# A minibinder for the nucleoid-associated protein DD394_05130

The target is DD394_05130, a bacterial nucleoid-associated protein, of which the sequence here may be a single domain.

Target sequence: MQRQIMKQMQKMQNDLASAQKELESATVEGVAGGGAVKVVVTGAQIVKSISISKDAVDPDDMGVLEDLVLVAINDGLEKSRELSSNRMGRVAAGLNLPPGLF

The site comprises a methionine- and glutamine-rich helix at the amino terminus, a helix near the carboxyl terminus and adjoining loops. The binder approaches it mainly with its first and third helices.

Starting binder: SPNRALLRLPAKARTVVDEMPNADELYRLLDEAARYAEAGNTPNGIRVLRKALDKIIARLEAAS

Modelled complex:
Amino acid sequence: MQRQIMKQMQKMQNDLASAQKELESATVEGVAGGGAVKVVVTGAQIVKSISISKDAVDPDDMGVLEDLVLVAINDGLEKSRELSSNRMGRVAAGLNLPPGLF
Amino acid sequence: SPNRALLRLPAKARTVVDEMPNADELYRLLDEAARYAEAGNTPNGIRVLRKALDKIIARLEAAS
């Protein structure tokens, strides 16, 4: 059994565990309507909160609010995917993998 | 995708996996993690990859 192989596998497991914990606590903000709708999303792609300004609300046309919420959520999810991809890039770099794999 | 590079095992670790009695299960988990990574679902990719690594590490520890 090669001890070097086991050490490499254990390092990868520890780095992934650390990355998962960091992603679960890290947040990004999706926005729409100049900030009238804001969505907080974790690095694990979980929506934590939504903030809606009264400026985003037209009671006679709820479709406007629905569109703004969709834009804000998708913006937040896009930023969350970028955050998690970048964190996984640091795991690969720590394992001394070729950079051209990104 | 960049995330797929992180889901590849070192070449020497693949030799160990090939000799394990549950090698088919391990390769299915690695394929699932790769599919999550391709879809941009990094959190589930990490979860599944860690599951596969736990099994490999447990086997290496038992063999040492």

All structures and binding effects described here are computed, not measured. Each design makes one replacement in the parent, the best binder so far, and is compared with it.

## The binder's helices and the loop into the third

The first design makes the replacement Asn41→Trp at a binder loop residue that only grazes target Gln45. Evaluated for its predicted effect on binding, it is unfavorable. The variant cannot be placed on the target with confidence. So faint an original contact explains little, though the loop may need a small polar residue to hold its shape.

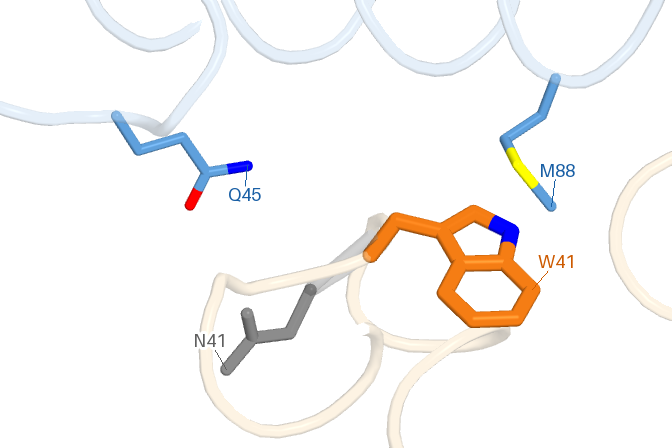
Asn41→Trp is overlaid on the parent's pose near target Gln45 and Met88, with the old side chain gray, the new one orange and target residues blue. Here and below, any dashes link polar atoms that lie close in one sampled model; the text follows the consensus of the predictions, so the two can differ.

Binder Leu53, in the third helix, rests against target Met9, Met12 and Gln13. For Leu53→Pro, the computed result is a large loss relative to the parent. No reliable pose emerges. Removing leucine probably leaves the methionines without a nonpolar partner, and proline can also disrupt a helix.

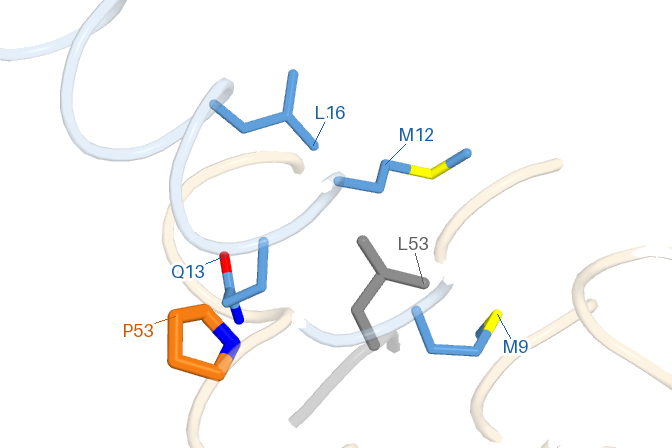
Leu53→Pro is overlaid on the parent's pose beside target Met9, Met12, Gln13 and Leu16.

Leu6→Tyr alters a first-helix residue lying against target Met88, Val91 and Ala92. The model says it leaves binding about the same, so the parent stays. The tyrosine finds no lasting partner, but the binder shifts and its Leu60 reaches target Gln2, which may compensate.

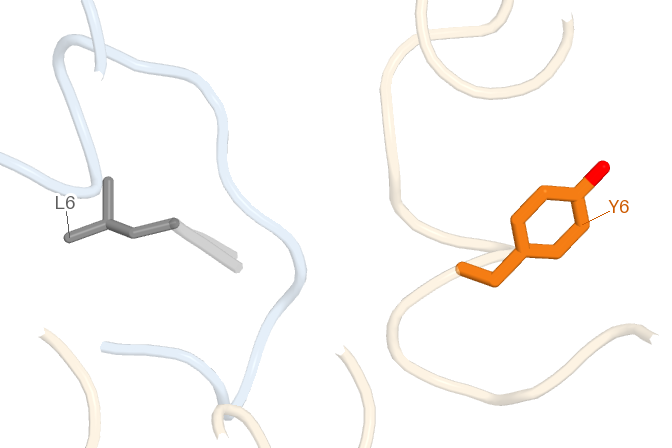
Leu6→Tyr is shown with the parent overlaid on the new pose and no target residue near enough to draw.

Binder Pro43, early in the third helix, touches target Ala44. Modeled as Pro43→Lys, the design appears to bind less well, and its placement becomes uncertain. Proline suits the first turn of a helix, and a flexible, charged lysine is probably a poorer fit against the target loop.

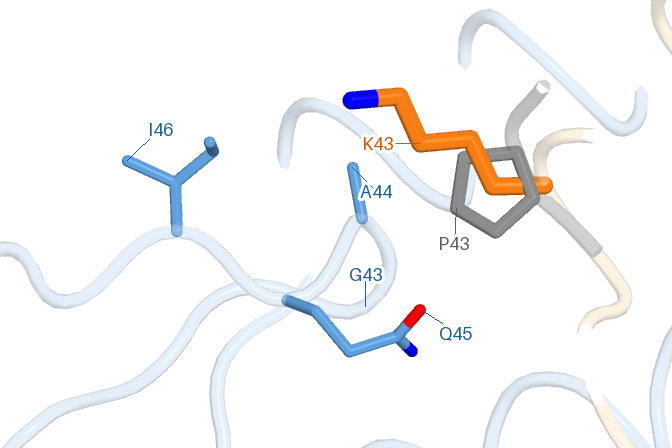
Pro43→Lys is shown with target Gly43, Ala44, Gln45 and Ile46.

Glu61→Ala shortens a third-helix residue that contacts target Met6 and hydrogen-bonds to target Gln10. The predicted effect is neutral, and the replacement is not kept. Alanine only brushes Met6, the pose moves, and binder Leu6 leaves target Val91. The hydrogen bond seems dispensable, perhaps because water can replace it near the helix end.

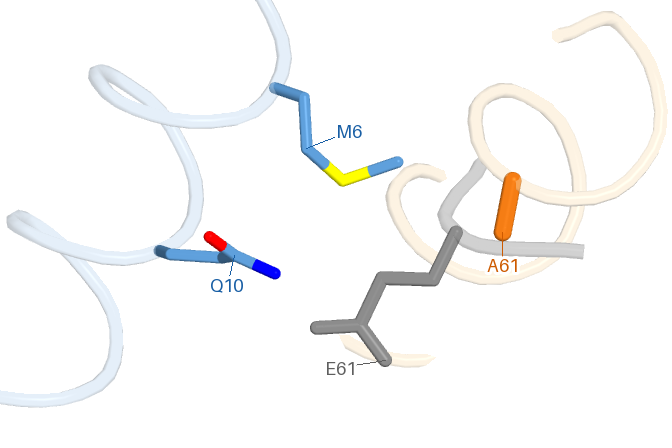
Glu61→Ala is shown with target Met6 and Gln10.

Binder Gly40 makes a backbone hydrogen bond with target Gln45. When Gly40→Gln is examined, predicted binding falls far below the parent's, and the complex has no well-defined arrangement. Glycine reaches backbone angles that other residues disfavor, and this loop may depend on them.

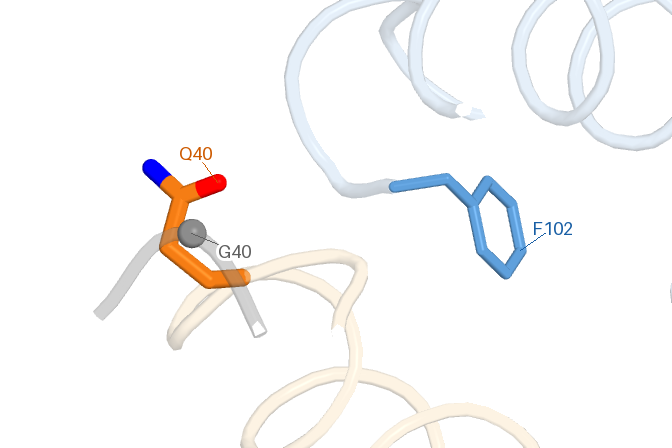
Gly40→Gln is shown with target Phe102.

## The binder's amino terminus and third helix

Pro2→Ile changes a loop residue with no persistent target contact. The model says the interface is about as strong as before, and the parent stands. Isoleucine meets target Ser85 as the pose shifts. Binder Leu9 gains target Leu95 and binder Val16 gains target Ile5, while binder Leu6 loses target Val91 and Ala92 and binder Lys12 loses Ile5. These exchanges apparently cancel.

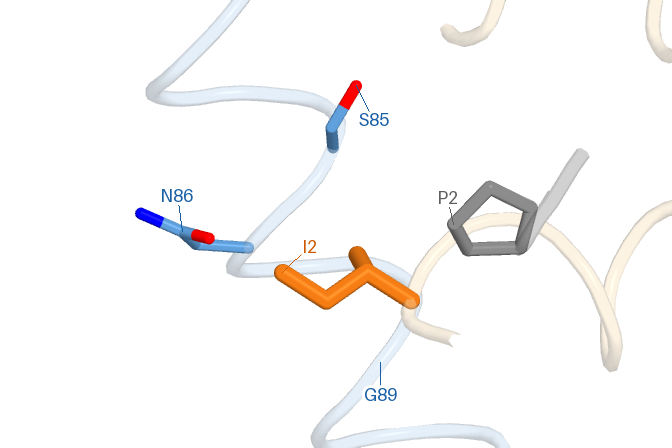
Pro2→Ile is shown near target Ser85, Asn86 and Gly89, with the parent overlaid on the new pose.

Binder Arg50, in the third helix, hydrogen-bonds to target Gln13 and Gln20 and lies against target Gln13, Leu16 and Ala17. What is modeled here is Arg50→Tyr, and it appears to enhance binding greatly, making this design the parent. Tyrosine keeps only the packing and backbone hydrogen bond with Gln13. The pose shifts, bringing binder Asn3, Ala5 and Leu9 onto target Ser85, Met88 and Met12, respectively. Binder Leu6 leaves target Val91 and Ala92, and binder Lys12 leaves target Ile5. The local contacts do not explain the gain, which may come from the reseating of the first helix.

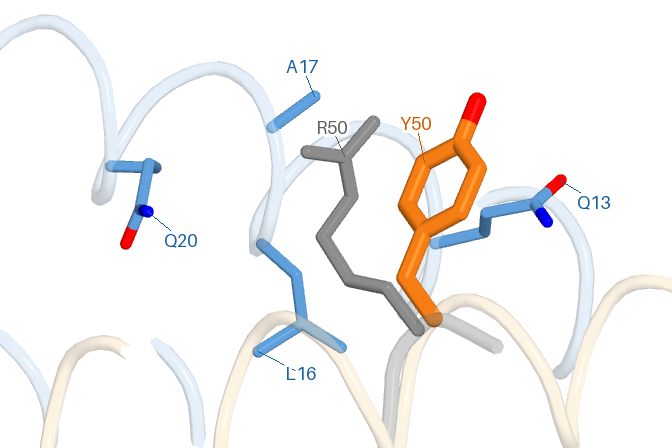
Arg50→Tyr is shown with target Gln13, Leu16, Ala17 and Gln20.

Ala5→Gly removes the first-helix methyl group now touching target Met88. The computed verdict is strongly unfavorable. Glycine holds no contact, and the binder moves: its Asn3 loses target Ser85 and its Leu9 loses target Met12 and Ala92, while its Lys12 and Ala37 pick up target Ile5 and Leu101. In this parent, the alanine may help keep the first helix seated.

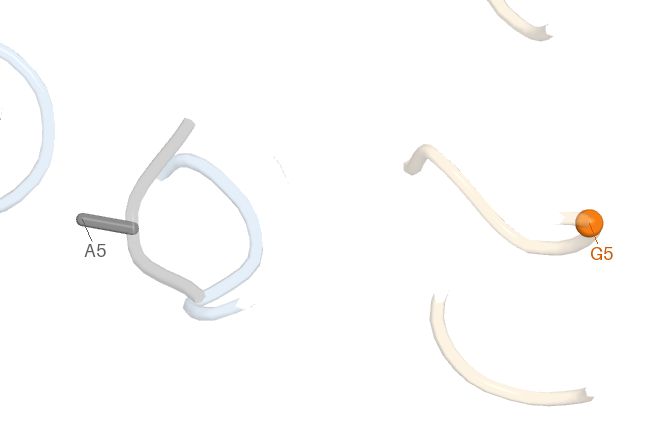
Ala5→Gly is shown with the parent overlaid on the new pose and no target residue within drawing range.

Binder Asn3, just ahead of the first helix, sits against target Ser85 and Met88. For Asn3→Asp, the predicted result is a gain over the parent, and the replacement is carried forward. Aspartate keeps the same partners, and binder Arg8 adds a contact with target Pro99. A negative charge often stabilizes the amino end of a helix, which may matter more here than the small change in contacts.

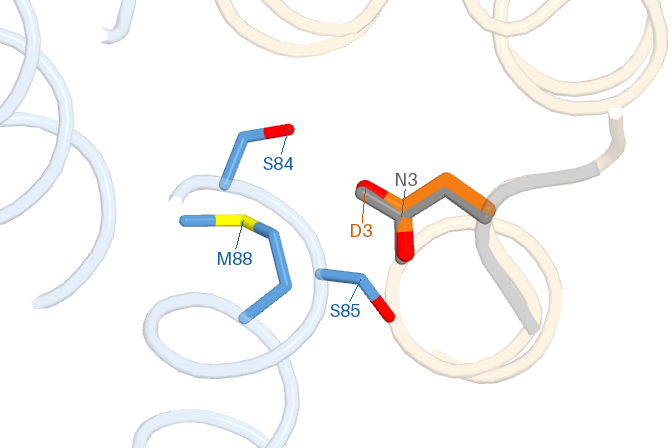
Asn3→Asp is shown with target Ser84, Ser85 and Met88.

## Along the first and third helices

Ala13→Val enlarges a first-helix residue that makes only slight contact with target Met9. The model says it weakens the interface. Valine reaches target Met12 and binder Lys12 meets target Leu95, but binder Asp3 loses target Met88. Binder Arg8 also gives up target Pro99 and its hydrogen bond to the backbone of target Leu97. The branched side chain probably disturbs the fit of its neighbors.

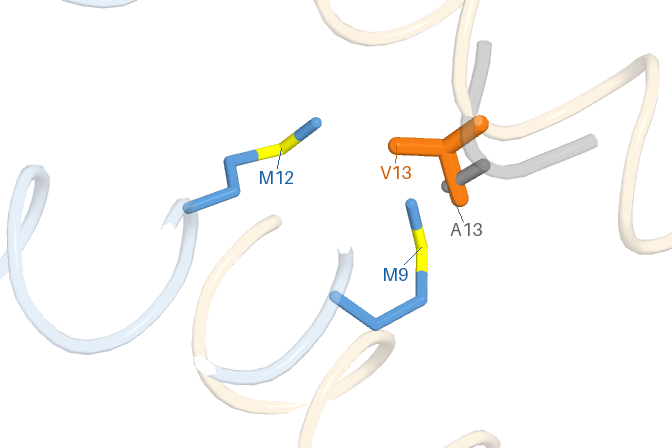
Ala13→Val is shown with target Met9 and Met12.

Binder Thr42, at the start of the third helix, hydrogen-bonds to target Ser84 and nestles against it and target Met88. In the model, Thr42→Gln appears to impair binding severely. Glutamine lies instead on target Ser85 and Phe102, without the hydrogen bond. In the altered pose, binder Lys12 gains target Ile5, but binder Asp3 and Ala5 lose Met88 and binder Leu9 loses target Met12. The longer side chain seems unable to reproduce threonine's close polar fit.

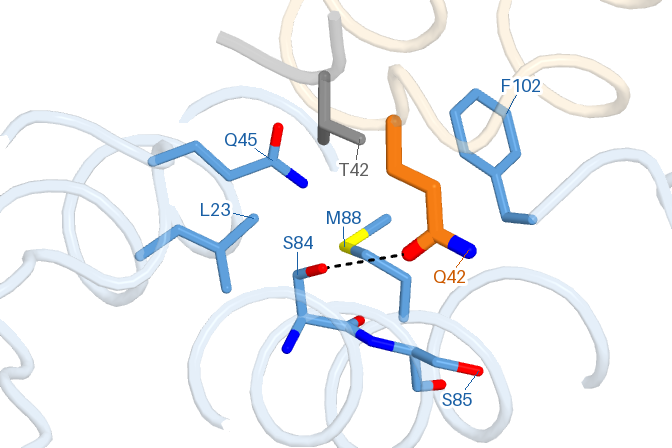
Thr42→Gln is shown with target Leu23, Gln45, Ser84, Ser85, Met88 and Phe102.

Ala11→Trp puts a large ring where the first helix touches target Phe102. Its predicted effect on binding is unfavorable. Tryptophan contacts both target Leu101 and Phe102, and binder Asp3 gains a hydrogen bond to target Ser85. However, binder Asp3, Arg8 and Leu53 lose target Met88, Pro99 and Met9, respectively. The extra bulk at the target's tail may strain packing elsewhere.

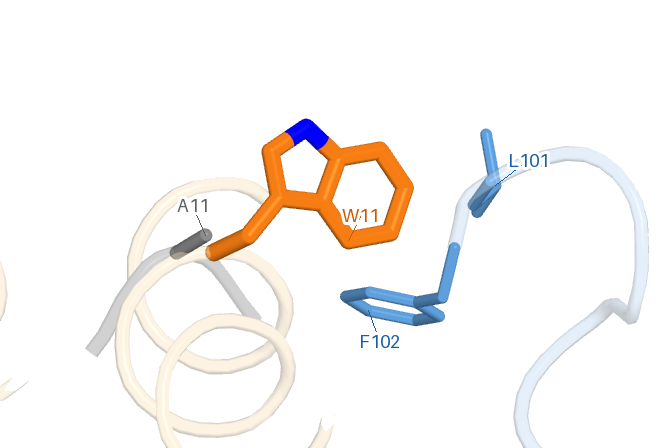
Ala11→Trp is shown with target Leu101 and Phe102.

Leu53→Arg returns to the binder leucine lying on target Met9, Met12 and Gln13. The computed result is a steep loss relative to the parent, with no dependable pose. Arginine, unlike proline, is comfortable in helices, so the two designs together suggest that leucine's nonpolar packing itself matters. Burying a charge among methionines is likely to be costly.

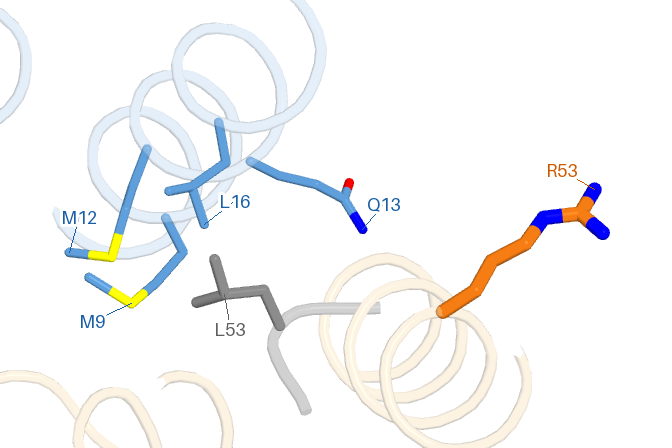
Leu53→Arg is overlaid on the parent's pose beside target Met9, Met12, Gln13 and Leu16.

## The first helix between the target's two ends

Binder Lys12 lies against target Met12 and Leu97. The model says Lys12→Tyr strengthens the interface, and this design becomes the parent. Tyrosine retains both partners, adds target Gln8 and Met9, and hydrogen-bonds to Gln8. Binder Asp3 gains a hydrogen bond to target Ser85, while binder Arg8 loses target Pro99. The ring probably covers this largely nonpolar patch better than lysine does, with a hydroxyl suited to its polar edge.

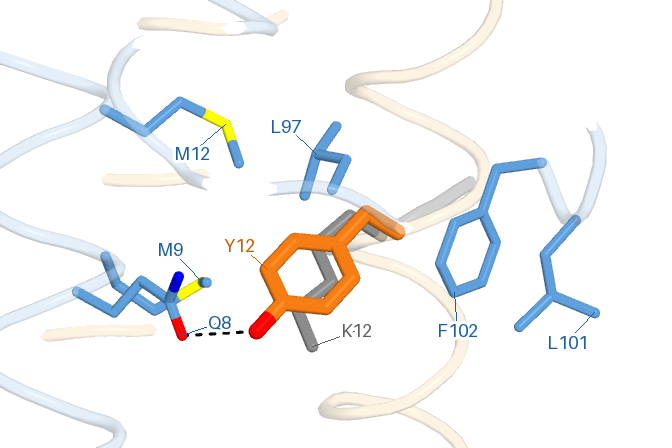
Lys12→Tyr is shown with target Gln8, Met9, Met12, Leu97, Leu101 and Phe102.

Ala5→Gly is modeled again in the current parent, where the alanine still touches target Met88. It appears to leave binding essentially unaffected and is not adopted. Glycine skims target Ser85, Met88, Gly89 and Ala92. Binder Arg8 gains Ala92, while hydrogen bonds from binder Asp3 to Ser85 and from Arg8 to the backbone of target Pro98 disappear. Binder Asp3 and Tyr12, both acquired since the earlier test, may steady the helix enough to spare the methyl group, though their contributions cannot be separated.

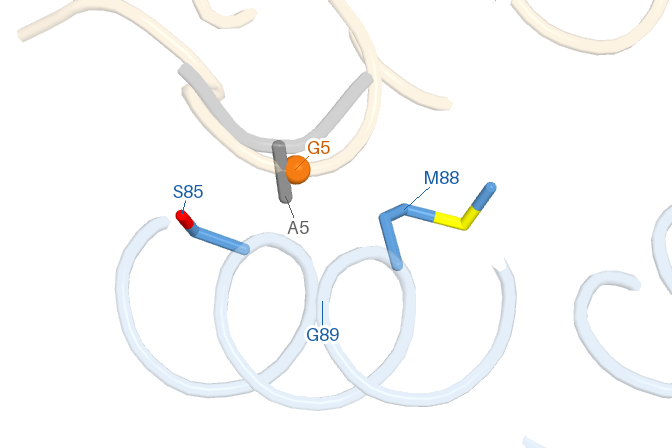
Ala5→Gly is shown with target Ser85, Met88 and Gly89.

Leu9→Arg replaces a binder side chain resting on target Val91 and Ala92. The prediction for binding is strongly unfavorable, and the model cannot settle on a placement. These nonpolar partners offer nothing to offset the likely cost of taking a charged group out of water.

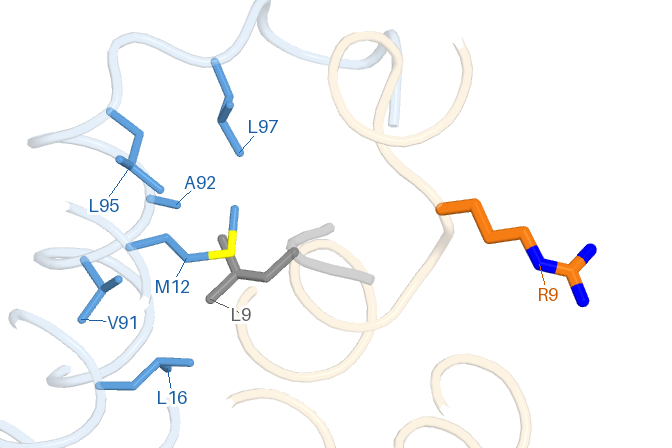
Leu9→Arg is overlaid on the parent's pose among target Met12, Leu16, Val91, Ala92, Leu95 and Leu97.

Binder Arg8 hydrogen-bonds to the backbone of target Leu97 and Pro98 and lies along target Leu97 and Phe102. For Arg8→Met, the computed result is parity with the parent, which is retained. Methionine keeps the packing and adds target Ala92, but makes neither hydrogen bond, and binder Asp3 loses its bond to target Ser85. A long nonpolar chain seems an adequate substitute here.

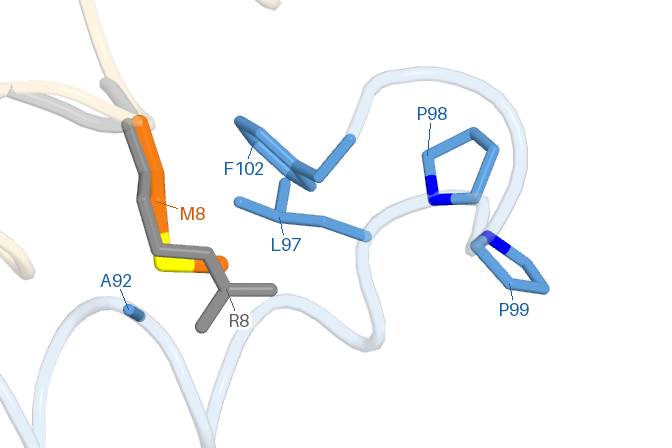
Arg8→Met is shown with target Ala92, Leu97, Pro98, Pro99 and Phe102.

Ala11→Val modestly enlarges the binder residue touching target Phe102. The model says binding is about unchanged, so alanine stays. Valine only just reaches target Leu101, and binder Arg8 loses its hydrogen bond to the backbone of target Pro98. Taken with the tryptophan design, this suggests that a little extra bulk is tolerated without being useful.

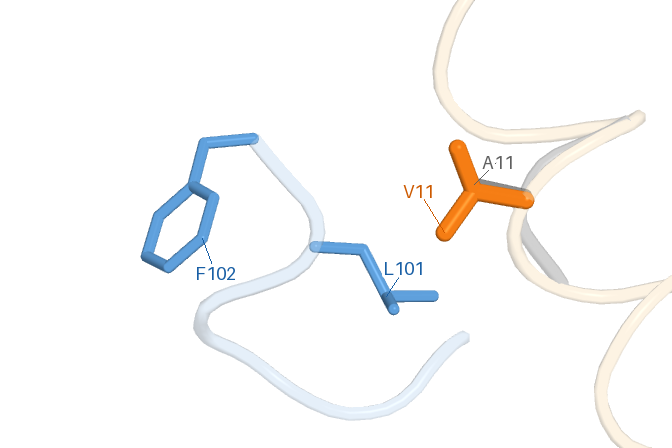
Ala11→Val is shown with target Leu101 and Phe102.

## The assembled interface

The best design carries Asn3→Asp, Lys12→Tyr and Arg50→Tyr. It is predicted to bind far better than the starting binder, with a confidently modeled interface.

Final binder: SPDRALLRLPAYARTVVDEMPNADELYRLLDEAARYAEAGNTPNGIRVLYKALDKIIARLEAAS

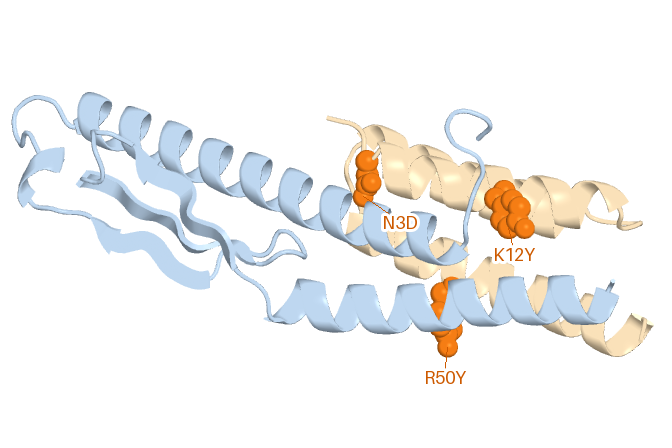
The final complex shows the target in pale blue, the binder in pale orange and the side chains that differ from the start as orange spheres.

The predictions favor a binder that covers the target's nonpolar surfaces with uncharged side chains. Binder Leu53 belongs against target Met9 and Met12, and binder Leu9 against target Val91 and Ala92. Binder Ile46, Leu49, Ile56, Ile57 and Leu60 extend the packing along the target's first helix, although none is varied here. Tyrosine is favored over the original basic residue at binder position 12, where it links the target's first helix and tail, and at position 50, beside target Gln13. Aspartate is preferred to asparagine at binder position 3.

The predictions also favor keeping the binder's compact Gly40, Asn41, Pro43 and Thr42 near target Ala44, Gln45 and Ser84, with small residues at binder positions 11 and 13. Alanine is the safer choice at position 5. Binder positions 2, 6, 8 and 61 tolerate the replacements tried without a predicted gain. The changes to avoid are arginine at position 9 or 53, proline at 53, larger side chains from 40 through 43, tryptophan at 11 and valine at 13.